Designing a minibinder against a Lachnospiraceae BIG2 domain-containing protein

A tyrosine on one of the target's strands marks the middle of the site, where the starting binder lays a phenylalanine against it. The target is a BIG2 domain-containing protein from Lachnospiraceae, and the binder is a 64-residue minibinder with three strands and a helix. Nothing here is measured: every structure and every effect is a prediction.

Target: MAKLGGKYPAKAIKTLKSTATRITKFNNRKIDGKGVYTIYVVAMKREGGKETELAKSIVGIVAGGKDAKYTNVRSITLKTKTLSVAAGASAKIKAKTVRVDKKKKLADKKTKEFRYASSDNSIATVDENGNVTGVKAGTCKVYVYSKNGLAKAVSVTVK

Starting binder: QDDSGFTLDLFIPRKPGEAPEPEHIVIHARGEVLVEVPPGVRPSREVLRAVVRAYRRLIDDIAR

Co-folded model of the target and the binder:
Amino acid sequence: MAKLGGKYPAKAIKTLKSTATRITKFNNRKIDGKGVYTIYVVAMKREGGKETELAKSIVGIVAGGKDAKYTNVRSITLKTKTLSVAAGASAKIKAKTVRVDKKKKLADKKTKEFRYASSDNSIATVDENGNVTGVKAGTCKVYVYSKNGLAKAVSVTVK
Amino acid sequence: QDDSGFTLDLFIPRKPGEAPEPEHIVIHARGEVLVEVPPGVRPSREVLRAVVRAYRRLIDDIAR
């Protein structure tokens, strides 16, 4: 099982031009639909021999469609769509995962069901359990993302 | 080579690697995917759209 925040291979499995609309094959890895995969995408500007990173997706965890044990996140249901807290106070985000196959588990046990990130930590912070703490009056977003890296946003107001 | 100034590198590592950089900013690209951005970089709408498209395609291809 891939661990988030670990190092990734230096070589991409595929490099596409920015105008490409189709991914028809992968150079370095056969995708046979079994097992659990970690994925990410990097947008790179290449000028001569120089490479500059423009953006890097977070790491997603995706079960193969033919895997016998694991399934994927179909969607996130946010029970907490908006949140208002006083500065110094905390409130918990409530969310649920909808699985593609309810009979299978999400991969894997070492990775939390949800990860969280604040759009502006100077306004509000969020811990690993989805507890949002107000810092300074204002508004921001707190993102809730699933194992496969797809995310929803909670609108946060700190008073 | 690219004709609009950037390319997309797709990764499916066999082993986990370290991705996060502490200085990076997190953006909810196109309302779908979280993206880390290096300090001082302002990715265009086209860059963010391309990343999201490629990311979703990887999910679909693996989960198929």
């Amino acid at each position: 099982m891939a661990k988030l925040g670990g190092k990734y291979p230096a070589k991409a499995i595929k490099t596409l031009k920015s105008t490409a609309t189709r991914i028809t094959k992968f150079n370095n890895r056969k995708i046979d639909g079994k097992g659990v995969y970690t994925i990410y995408v990097v947008a790179m500007k290449r000028e001569g021999g120089k490479e500059t990173e423009l953006a890097k997706s977070i790491v997603g965890i995706v079960a193969g469609g033919k895997d016998a044990k694991y399934t994927n996140v179909r969607s996130i249901t946010l029970k907490t769509k908006t949140l208002s807290v006083a500065a110094g106070a905390s409130a918990k985000i409530k969310a649920k995962t909808v699985r593609v196959d309810k009979k299978k588990k999400l991969a894997d046990k070492k990775t939390k069901e949800f990860r969280y990130a604040s759009s502006d930590n100077s306004i509000a912070t969020v811990d690993e359990n989805g507890n949002v703490t107000g810092v300074k009056a204002g508004t921001c977003k707190v993102y809730v993302y699933s194992k496969n890296g797809l995310a929803k946003a909670v609108s946060v107001t700190v008073k | 080579q690219d004709d609009s100034g950037f390319t997309l590198d797709l990764f499916i590592p066999r082993k986990p690697g370290e991705a996060p950089e502490p200085e990076h900013i997190v953006i909810h690209a196109r309302g779908e995917v979280l993206v880390e951005v290096p300090p001082g970089v302002r990715p265009s709408r086209e860059v963010l759209r391309a990343v999201v498209r490629a990311y979703r395609r990887l999910i679909d291809d693996i989960a198929r």

Every mutation is in the binder, and each variant is compared with its parent, the best design so far.

1. If Thr7Glu/Pro13Arg/Glu18Gln/Val51Asp were made, would binding suffer? Thr7 hydrogen-bonds to target Met44 and Arg46, Pro13 rests on target Pro9 and Thr38, and Glu18 grazes target Tyr8. Val51, on the helix, sits against target Val41, Ala43 and Ser57. Yes, predicted binding suffers badly. No reliable pose emerges, so there are no new contacts to read. Burying aspartate in a largely nonpolar patch is a plausible cause, though untested alone.

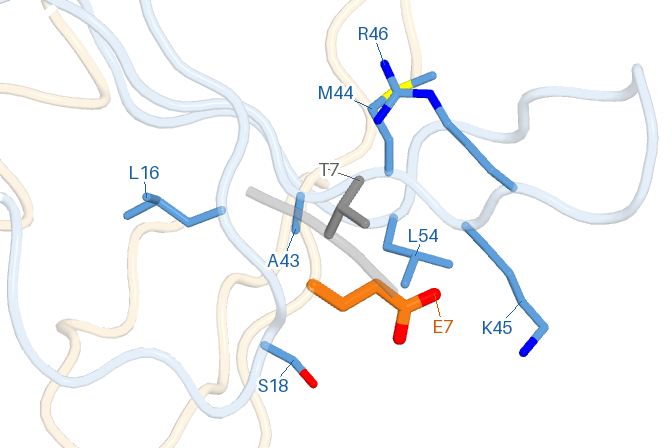
Thr7Glu laid onto the parent's pose near target Met44 and Arg46, with the old side chain gray, the new one orange and target residues blue. Only one of the repeated predictions is pictured each time, with dashes for its possible hydrogen bonds; the text counts only contacts that most of the models share.

2. Does Pro43Arg/Arg53Gln/Ala54Val/Ile59Val enhance affinity, reduce it or leave it alone? Pro43 and Arg53 only brush the target, while the helix's Ala54 meets target Val41 and Ile59 meets target Val62 and Leu150. It reduces predicted affinity. Val54 keeps its partner, but the shorter Val59 loses Leu150. The pose also shifts and binder Phe6 leaves target Ser18 and Leu54, which may add to the cost.

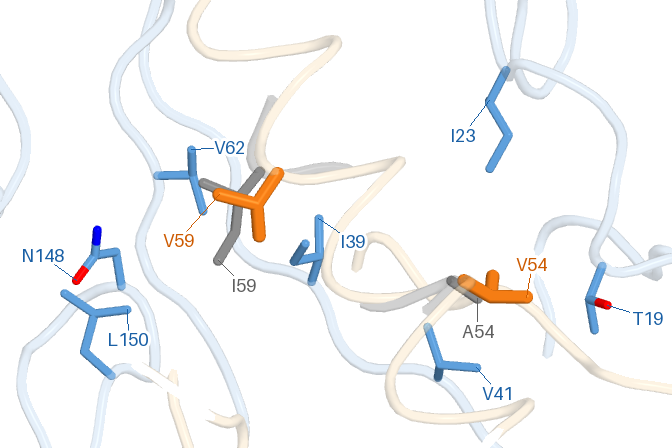
Ile59Val and Ala54Val with target Val41, Val62 and Leu150.

3. Should we prioritize Leu10Arg/Pro13Tyr/Glu46Arg? On the first strand, Leu10 bonds to the backbone of target Ile13 and Lys14 and touches target Leu16, while Pro13 lies on target Pro9 and Thr38. Glu46 has no lasting contact. Yes, predicted binding rises, and this becomes the parent. Arg10 trades its backbone bonds for a hydrogen bond to target Ser18, and Arg46 stays free. Tyr13 adds target Tyr8 and a backbone bond to Thr38. Unlike proline, tyrosine has an amide hydrogen to donate, which probably extends the strand pairing.

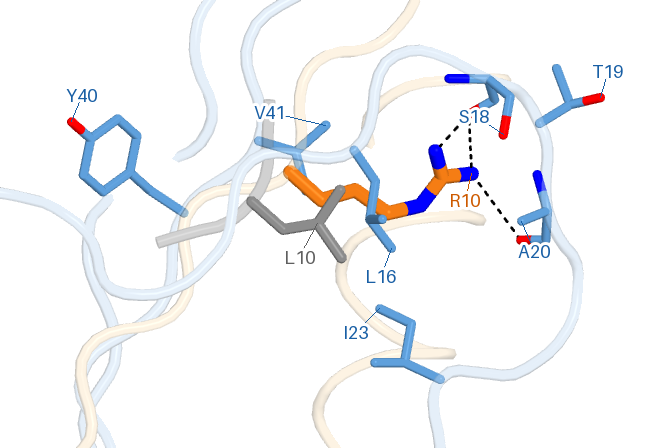
Leu10Arg with target Leu16, Ser18 and Ile23.

4. Is Asp9Glu/Gly17Arg/His28Leu/Arg64Ala a stronger or a weaker binder? Asp9 forms a salt bridge with target Arg46, Gly17's backbone bonds to target Thr38, His28 has no stable partner, and Arg64 lies against the like-charged target Arg22. Stronger, by prediction, and all four are carried forward. Glu9 gives up the bridge and touches target Met44, Arg17 leans on Thr38, and Ala64 withdraws from Arg22. Leu28 settles on target Tyr143, Ala151 and Lys152. That nonpolar packing and the relief of repulsion could both help.

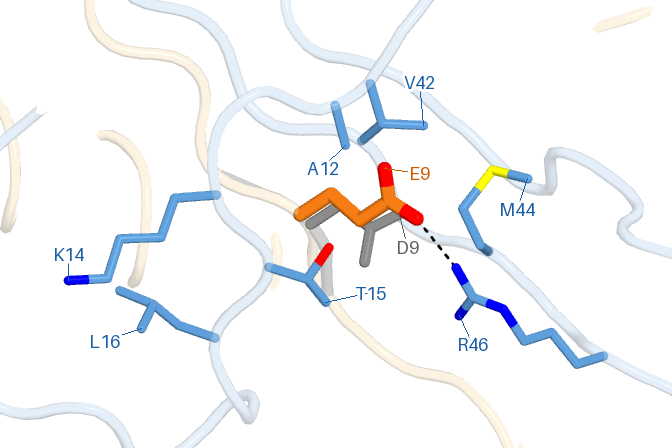
Asp9Glu with target Val42, Met44 and Arg46.

5. Would Glu32Ser/Leu48Ala/Arg57Asn compromise the binder's hold? Glu32, on the third strand, makes a backbone bond with target Ala151. Leu48 grazes target Ala55, and Arg57 hydrogen-bonds to target Thr21. Unlikely; the modelled hold stays about the same, and the parent stands. Ser32 keeps the backbone bond, while Ala48 and Asn57 make no lasting contact, suggesting that the old side chains contribute little.

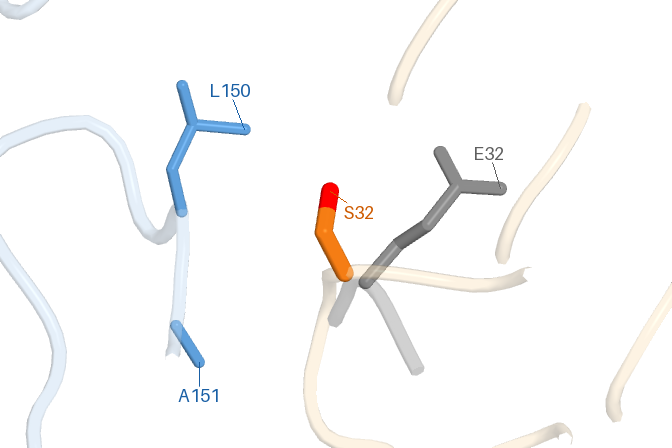
Glu32Ser with target Leu150 and Ala151.

6. If we made Glu9Trp/Pro16Gly/Arg53Thr/Arg56Phe, would binding suffer? Glu9 touches target Met44 near the like-charged target Glu51. Pro16, in the loop after the first strand, rests on target Val36 and Asp108. Arg53 is free, and Arg56 touches target Leu150. Yes, binding is predicted to suffer. Trp9 spreads over target Lys17, Met44 and Glu51, and Phe56 keeps Leu150, but Gly16 loses both partners. Exchanging a rigid ring for glycine may loosen the loop.

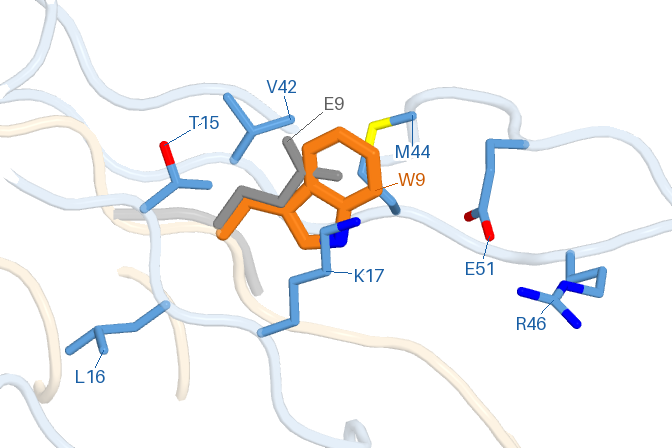
Glu9Trp with target Lys17, Met44 and Glu51.

7. How would you categorise the effect of Phe6Met/Arg10Gln/Leu58Phe? Phe6 now skims the target, Arg10 contacts target Ser18 and Ile23, and the helix's Leu58 sits on target Ile39. It is predicted to reduce affinity. Met6 still only skims, Gln10 restores backbone bonds to target Ile13 and Lys14, and Phe58 adds Ile23. Binder Val51 loses target Val41, but the contacts do not clearly explain the decline.

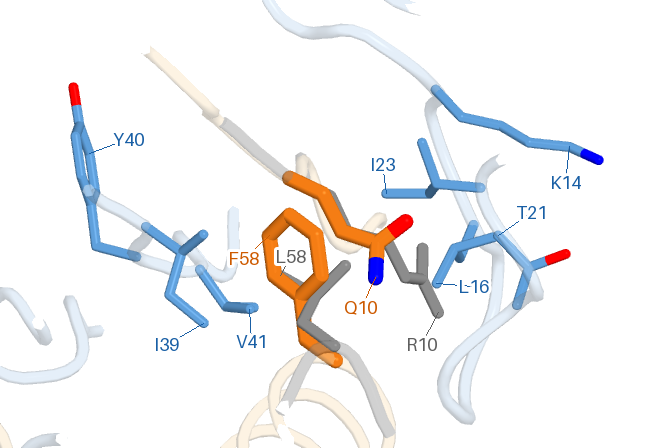
Arg10Gln and Leu58Phe with target Lys14, Leu16, Ile23 and Ile39.

8. Does Val26Pro/Glu32Asp/Arg53His/Ala54Leu deserve priority? Val26, on the second strand, touches target Tyr143. Glu32 bonds to target Ala151, Arg53 is free, and Ala54 meets target Val41. Not particularly; predicted binding is about unchanged, and we keep the parent. Pro26 moves to target Ala117, Asp32 and Leu54 keep the old partners, and His53 stays free. These positions appear to have some latitude.

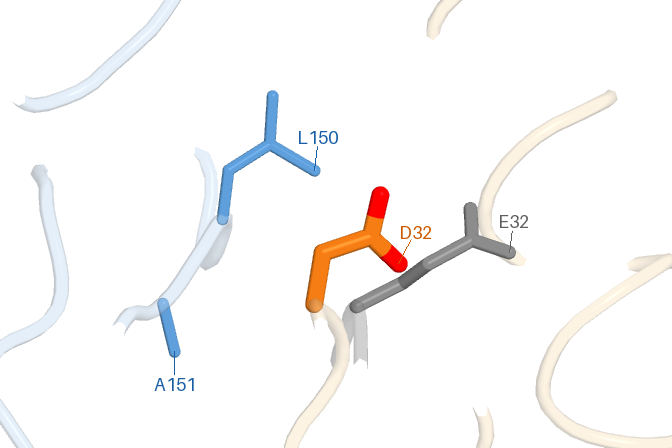
Glu32Asp with target Leu150 and Ala151.

9. Which word fits Tyr13Met/Glu32Val/Leu58Tyr, stronger or weaker? Tyr13 covers target Pro9 and Thr38, Glu32 pairs with target Ala151, and Leu58 contacts target Ile39. Much weaker, in the model. Met13 keeps Pro9 and its backbone bond but no longer packs against Thr38, and Val32 loses its backbone bond. Tyr58 reaches target Ala20, Ile23 and Val41 as well, yet its bulk may unsettle the helix. No one mutation can be singled out.

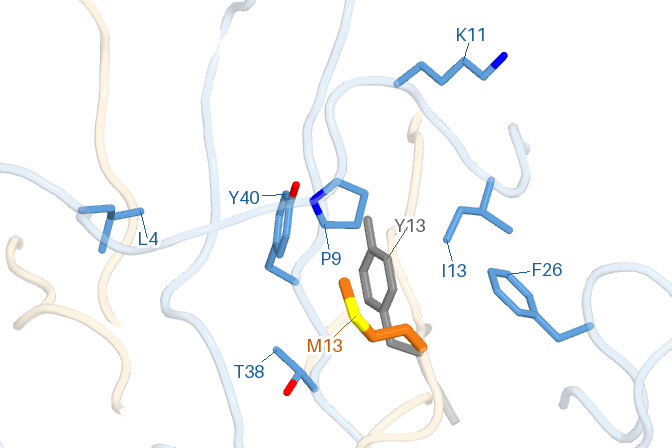
Tyr13Met with target Pro9, Thr38 and Tyr40.

10. Is Gly5Phe/Arg14Gln/Glu18Ala/Val51Ile likely to compromise the hold? Gly5 and Glu18 hardly reach the target. Arg14, ending the first strand, bridges to target Asp32 and lies on target Tyr37, and Val51 meets target Val41 and Ser57. Yes, the predicted hold weakens. Phe5 and Ala18 offer little, and Ile51 swaps its partners for target Ala55. Neutral Gln14 keeps Tyr37 but cannot form the salt bridge, a likely part of the loss.

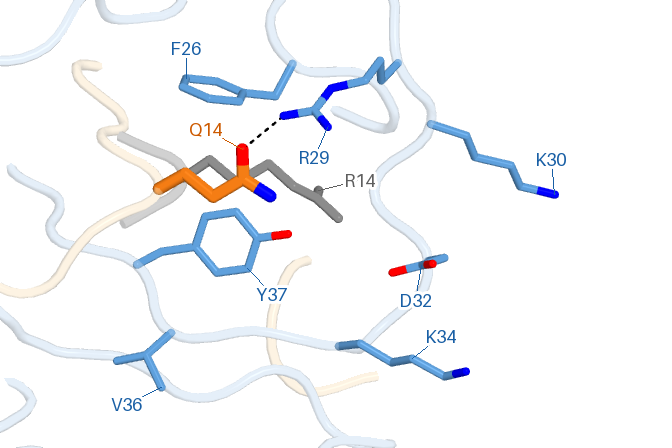
Arg14Gln with target Asp32 and Tyr37.

11. With Thr7Val/Lys15Gly/Arg17Met/Ala64Arg, would binding suffer? Thr7 pairs with the backbone of target Met44, Lys15's backbone bonds to target Val36 and Thr38, Arg17 leans on Thr38, and Ala64 brushes target Gly65. No, predicted binding improves, giving a new parent. Val7 adds nonpolar contact with target Lys17 and Met44, Gly15 keeps both bonds, and Arg64 still only brushes. Met17 reaches target Ala2 and Leu4, and binder Glu18 pairs with their backbone. Methionine may suit this nonpolar spot better than a charge does.

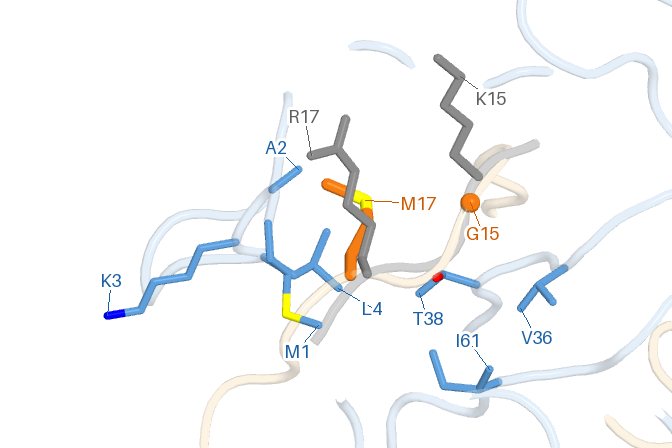
Arg17Met and Lys15Gly with target Ala2, Leu4, Val36 and Thr38.

12. Is Val7Glu/Arg10Asp/Met17Phe/Leu34Phe enhancing, reducing or neutral for affinity? Val7 touches target Lys17 and Met44, Arg10 now makes only glancing contacts, and Met17 covers target Ala2, Leu4 and Thr38. Leu34, on the third strand, nestles among target Ile58, Tyr143, Tyr145 and Ala151. The prediction is reduced affinity. Glu7 trades packing for a salt bridge to target Arg46, and Asp10 adds little. Phe17 turns toward target Tyr8 and Pro9, Phe34 loses Ala151, and binder Arg14 loses its bridge. The losses apparently outweigh the new charge pair.

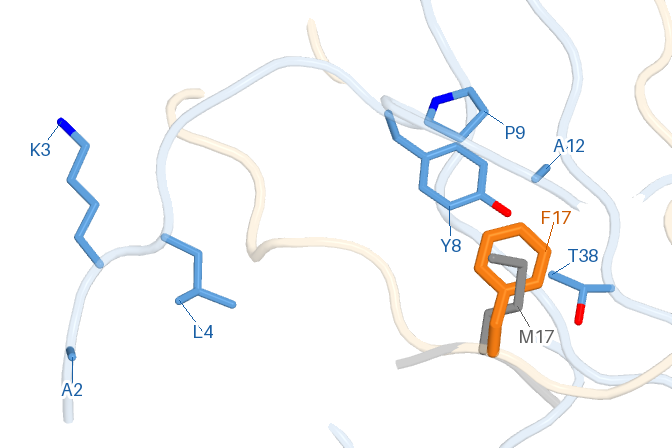
Met17Phe with target Ala2, Leu4, Tyr8, Pro9 and Thr38.

13. Should Glu9Arg/Met17Val/Glu32Leu/Tyr55His go to the front of the queue? Glu9 lies near target Glu51, Met17 reaches target Ala2 and Leu4, and Glu32 bonds to target Ala151. The helix's Tyr55 spans target Ile39, Tyr40, Val41, Ser57 and Gly149. There is no particular reason; predicted binding holds level, and the parent stays. Arg9 bridges to Glu51 but nears target Arg46, and Leu32 keeps its bond. The smaller His55 covers less but hydrogen-bonds to Ser57, while Val17 and binder Glu18 release the target's N-terminus. Gains and losses may cancel.

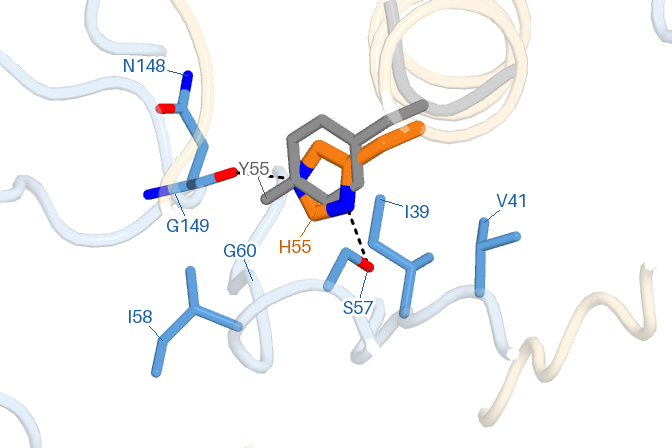
Tyr55His with target Ile39, Ser57 and Asn148.

14. Stronger or weaker: which describes Arg14Lys/Leu34Tyr/Ile59Met? Arg14 contacts target Phe26, Asp32, Lys34 and Tyr37, Leu34 sits between target Ile58 and Tyr143, and Ile59 touches target Val62. Weaker, as computed. Lys14 retains only Tyr37, so charge alone seems unable to replace arginine's reach and hydrogen bonding. Met59 adds target Asn148 and Leu150. Tyr34, however, stops packing against Ile58, and binder Val26 and Leu28 leave Tyr143, perhaps crowded out by the ring.

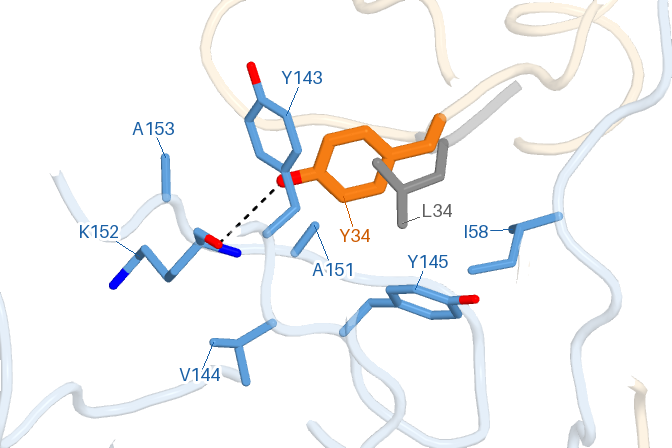
Leu34Tyr with target Ile58, Tyr143 and Tyr145.

15. Would Leu28Met/Glu32Asn/Glu36Lys/Ala63Gly loosen the grip? Leu28 lies on target Tyr143, Ala151 and Lys152. Glu32 and Glu36 make backbone bonds to target Ala151 and Lys56 respectively, and Ala63 grazes a target loop. Yes, the modelled grip loosens. Both bonds survive, Lys36 adds packing on Lys56 and target Ile58, and Gly63 changes little. Met28 loses all three partners, suggesting that leucine's shape matters, and binder Glu18 also comes off the target's N-terminus.

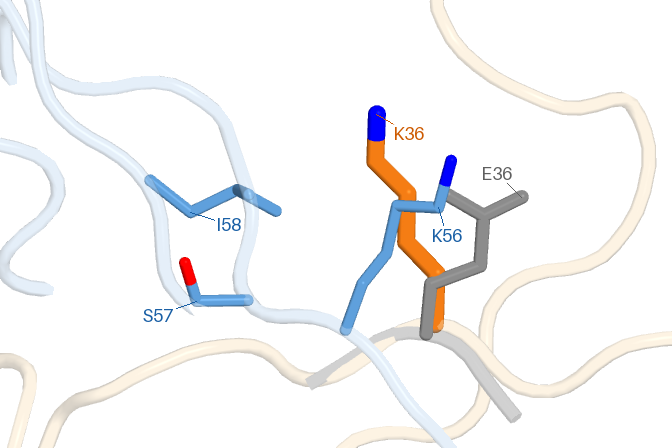
Glu36Lys with target Lys56, Ser57 and Ile58.

16. If Val7Phe/Ile12Tyr/Tyr13Ile/Leu28Val were made, would binding suffer? Val7 touches target Lys17 and Met44, Ile12 target Phe26 and Ile39, Tyr13 target Leu4 and Pro9, and Leu28 the patch around target Tyr143. Yes, predicted binding falls. Phe7 reaches target Arg46 and Glu51, and Tyr12 adds target Ile31 and Tyr37. But Ile13 exchanges Leu4 and Pro9 for target Thr38, and Val28 makes no lasting contact. Both may be too short for their patches.

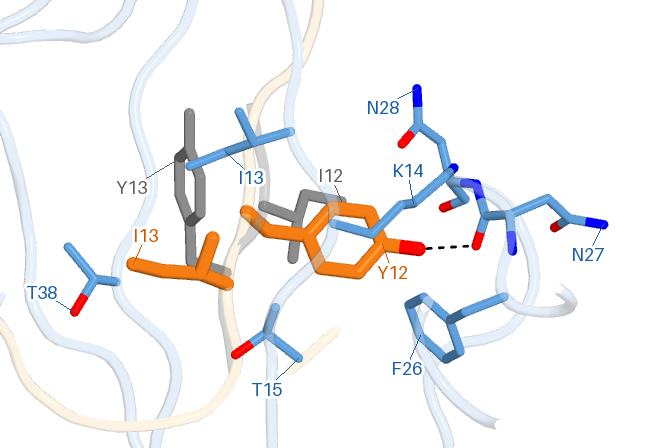
Ile12Tyr and Tyr13Ile with target Ile13, Phe26 and Thr38.

17. Where does Val7Thr/Tyr13Ala/Gly15Arg/Met17Gly belong: enhancing, reducing or neutral? Val7 lies on target Lys17 and Met44, Tyr13 and Met17 share target Leu4, and Gly15 bonds to target Val36 and Thr38. It sharply reduces predicted affinity. Thr7 loses its packing on Met44, Ala13 keeps only a backbone bond, Arg15 loses both bonds, and Gly17 loses its contacts. Binder Pro16 and Glu18 also slip, so removing two large side chains may leave the loop unanchored.

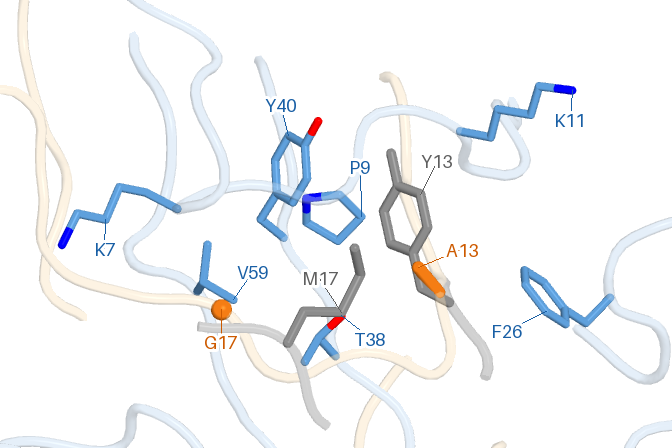
Tyr13Ala and Met17Gly with target Pro9, Thr38 and Tyr40.

18. Should we prioritize Glu32Gln/Glu36Asn/Ile59Val? Glu32 and Glu36 pair with the backbone of target Ala151 and Lys56, and Ile59 rests on target Val62. No, predicted binding falls. Asn36 and Val59 keep their partners, but Gln32 loses its bond, and binder Val26 and Leu28 leave target Tyr143. The second and third strands may sit less well, though the contacts do not show why such mild mutations would move them.

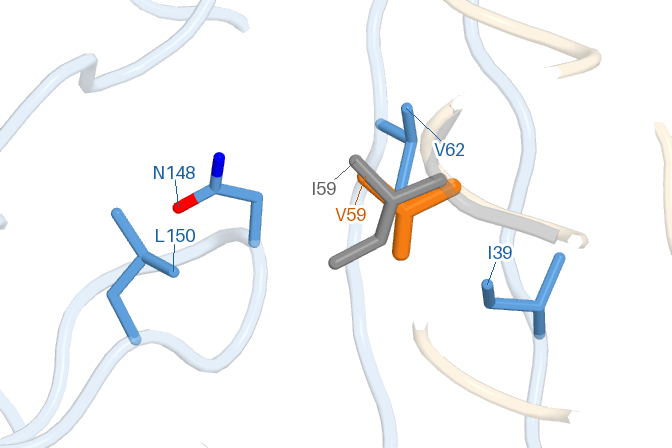
Ile59Val with target Ile39, Val62 and Leu150.

The best design is variant 11, which builds on variants 3 and 4. It has a confidently modelled interface and is predicted to bind far better than the start.

Final binder: QDDSGFVLERFIYRGPMEAPEPEHIVILARGEVLVEVPPGVRPSRRVLRAVVRAYRRLIDDIAR

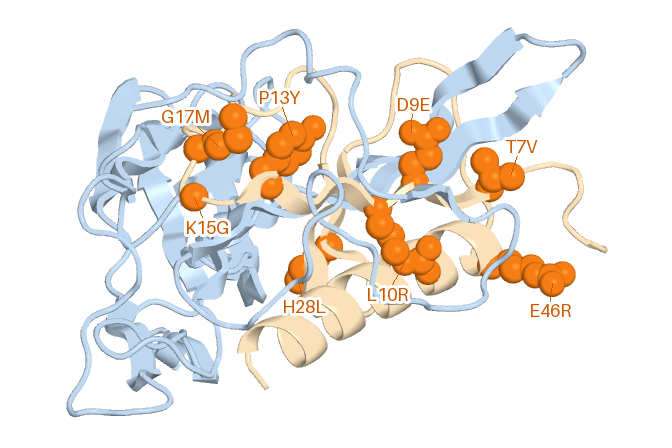
The whole final complex, with the target pale blue, the binder pale orange and side chains that differ from the start as orange spheres.

What, then, does this target want? The predictions favor backbone pairing on two fronts: binder residues 7 to 15 along target Met44 to Val36, and binder residues 32 to 36 with target Ala151, Ile58 and Lys56. On the first front they favor valine at 7, tyrosine at 13, arginine at 14 facing target Asp32, and a Gly15, Pro16, Met17 loop reaching toward target Leu4. On the second they favor leucines at 28 and 34 around target Tyr143. The helix covers target Ile39, Val41 and Val62 with Val51, Tyr55, Leu58, Ile59 and Ile62, although histidine at 55 appears tolerable. Serine, aspartate or leucine can stand at 32, in variants that keep its backbone bond.

The predictions argue against acids at binder positions 7 and 51, aromatic rings at 34 and 58, smaller side chains at 13, and replacing Arg14, Pro16 or Leu28. Because every variant combines mutations, each of these preferences remains an inference.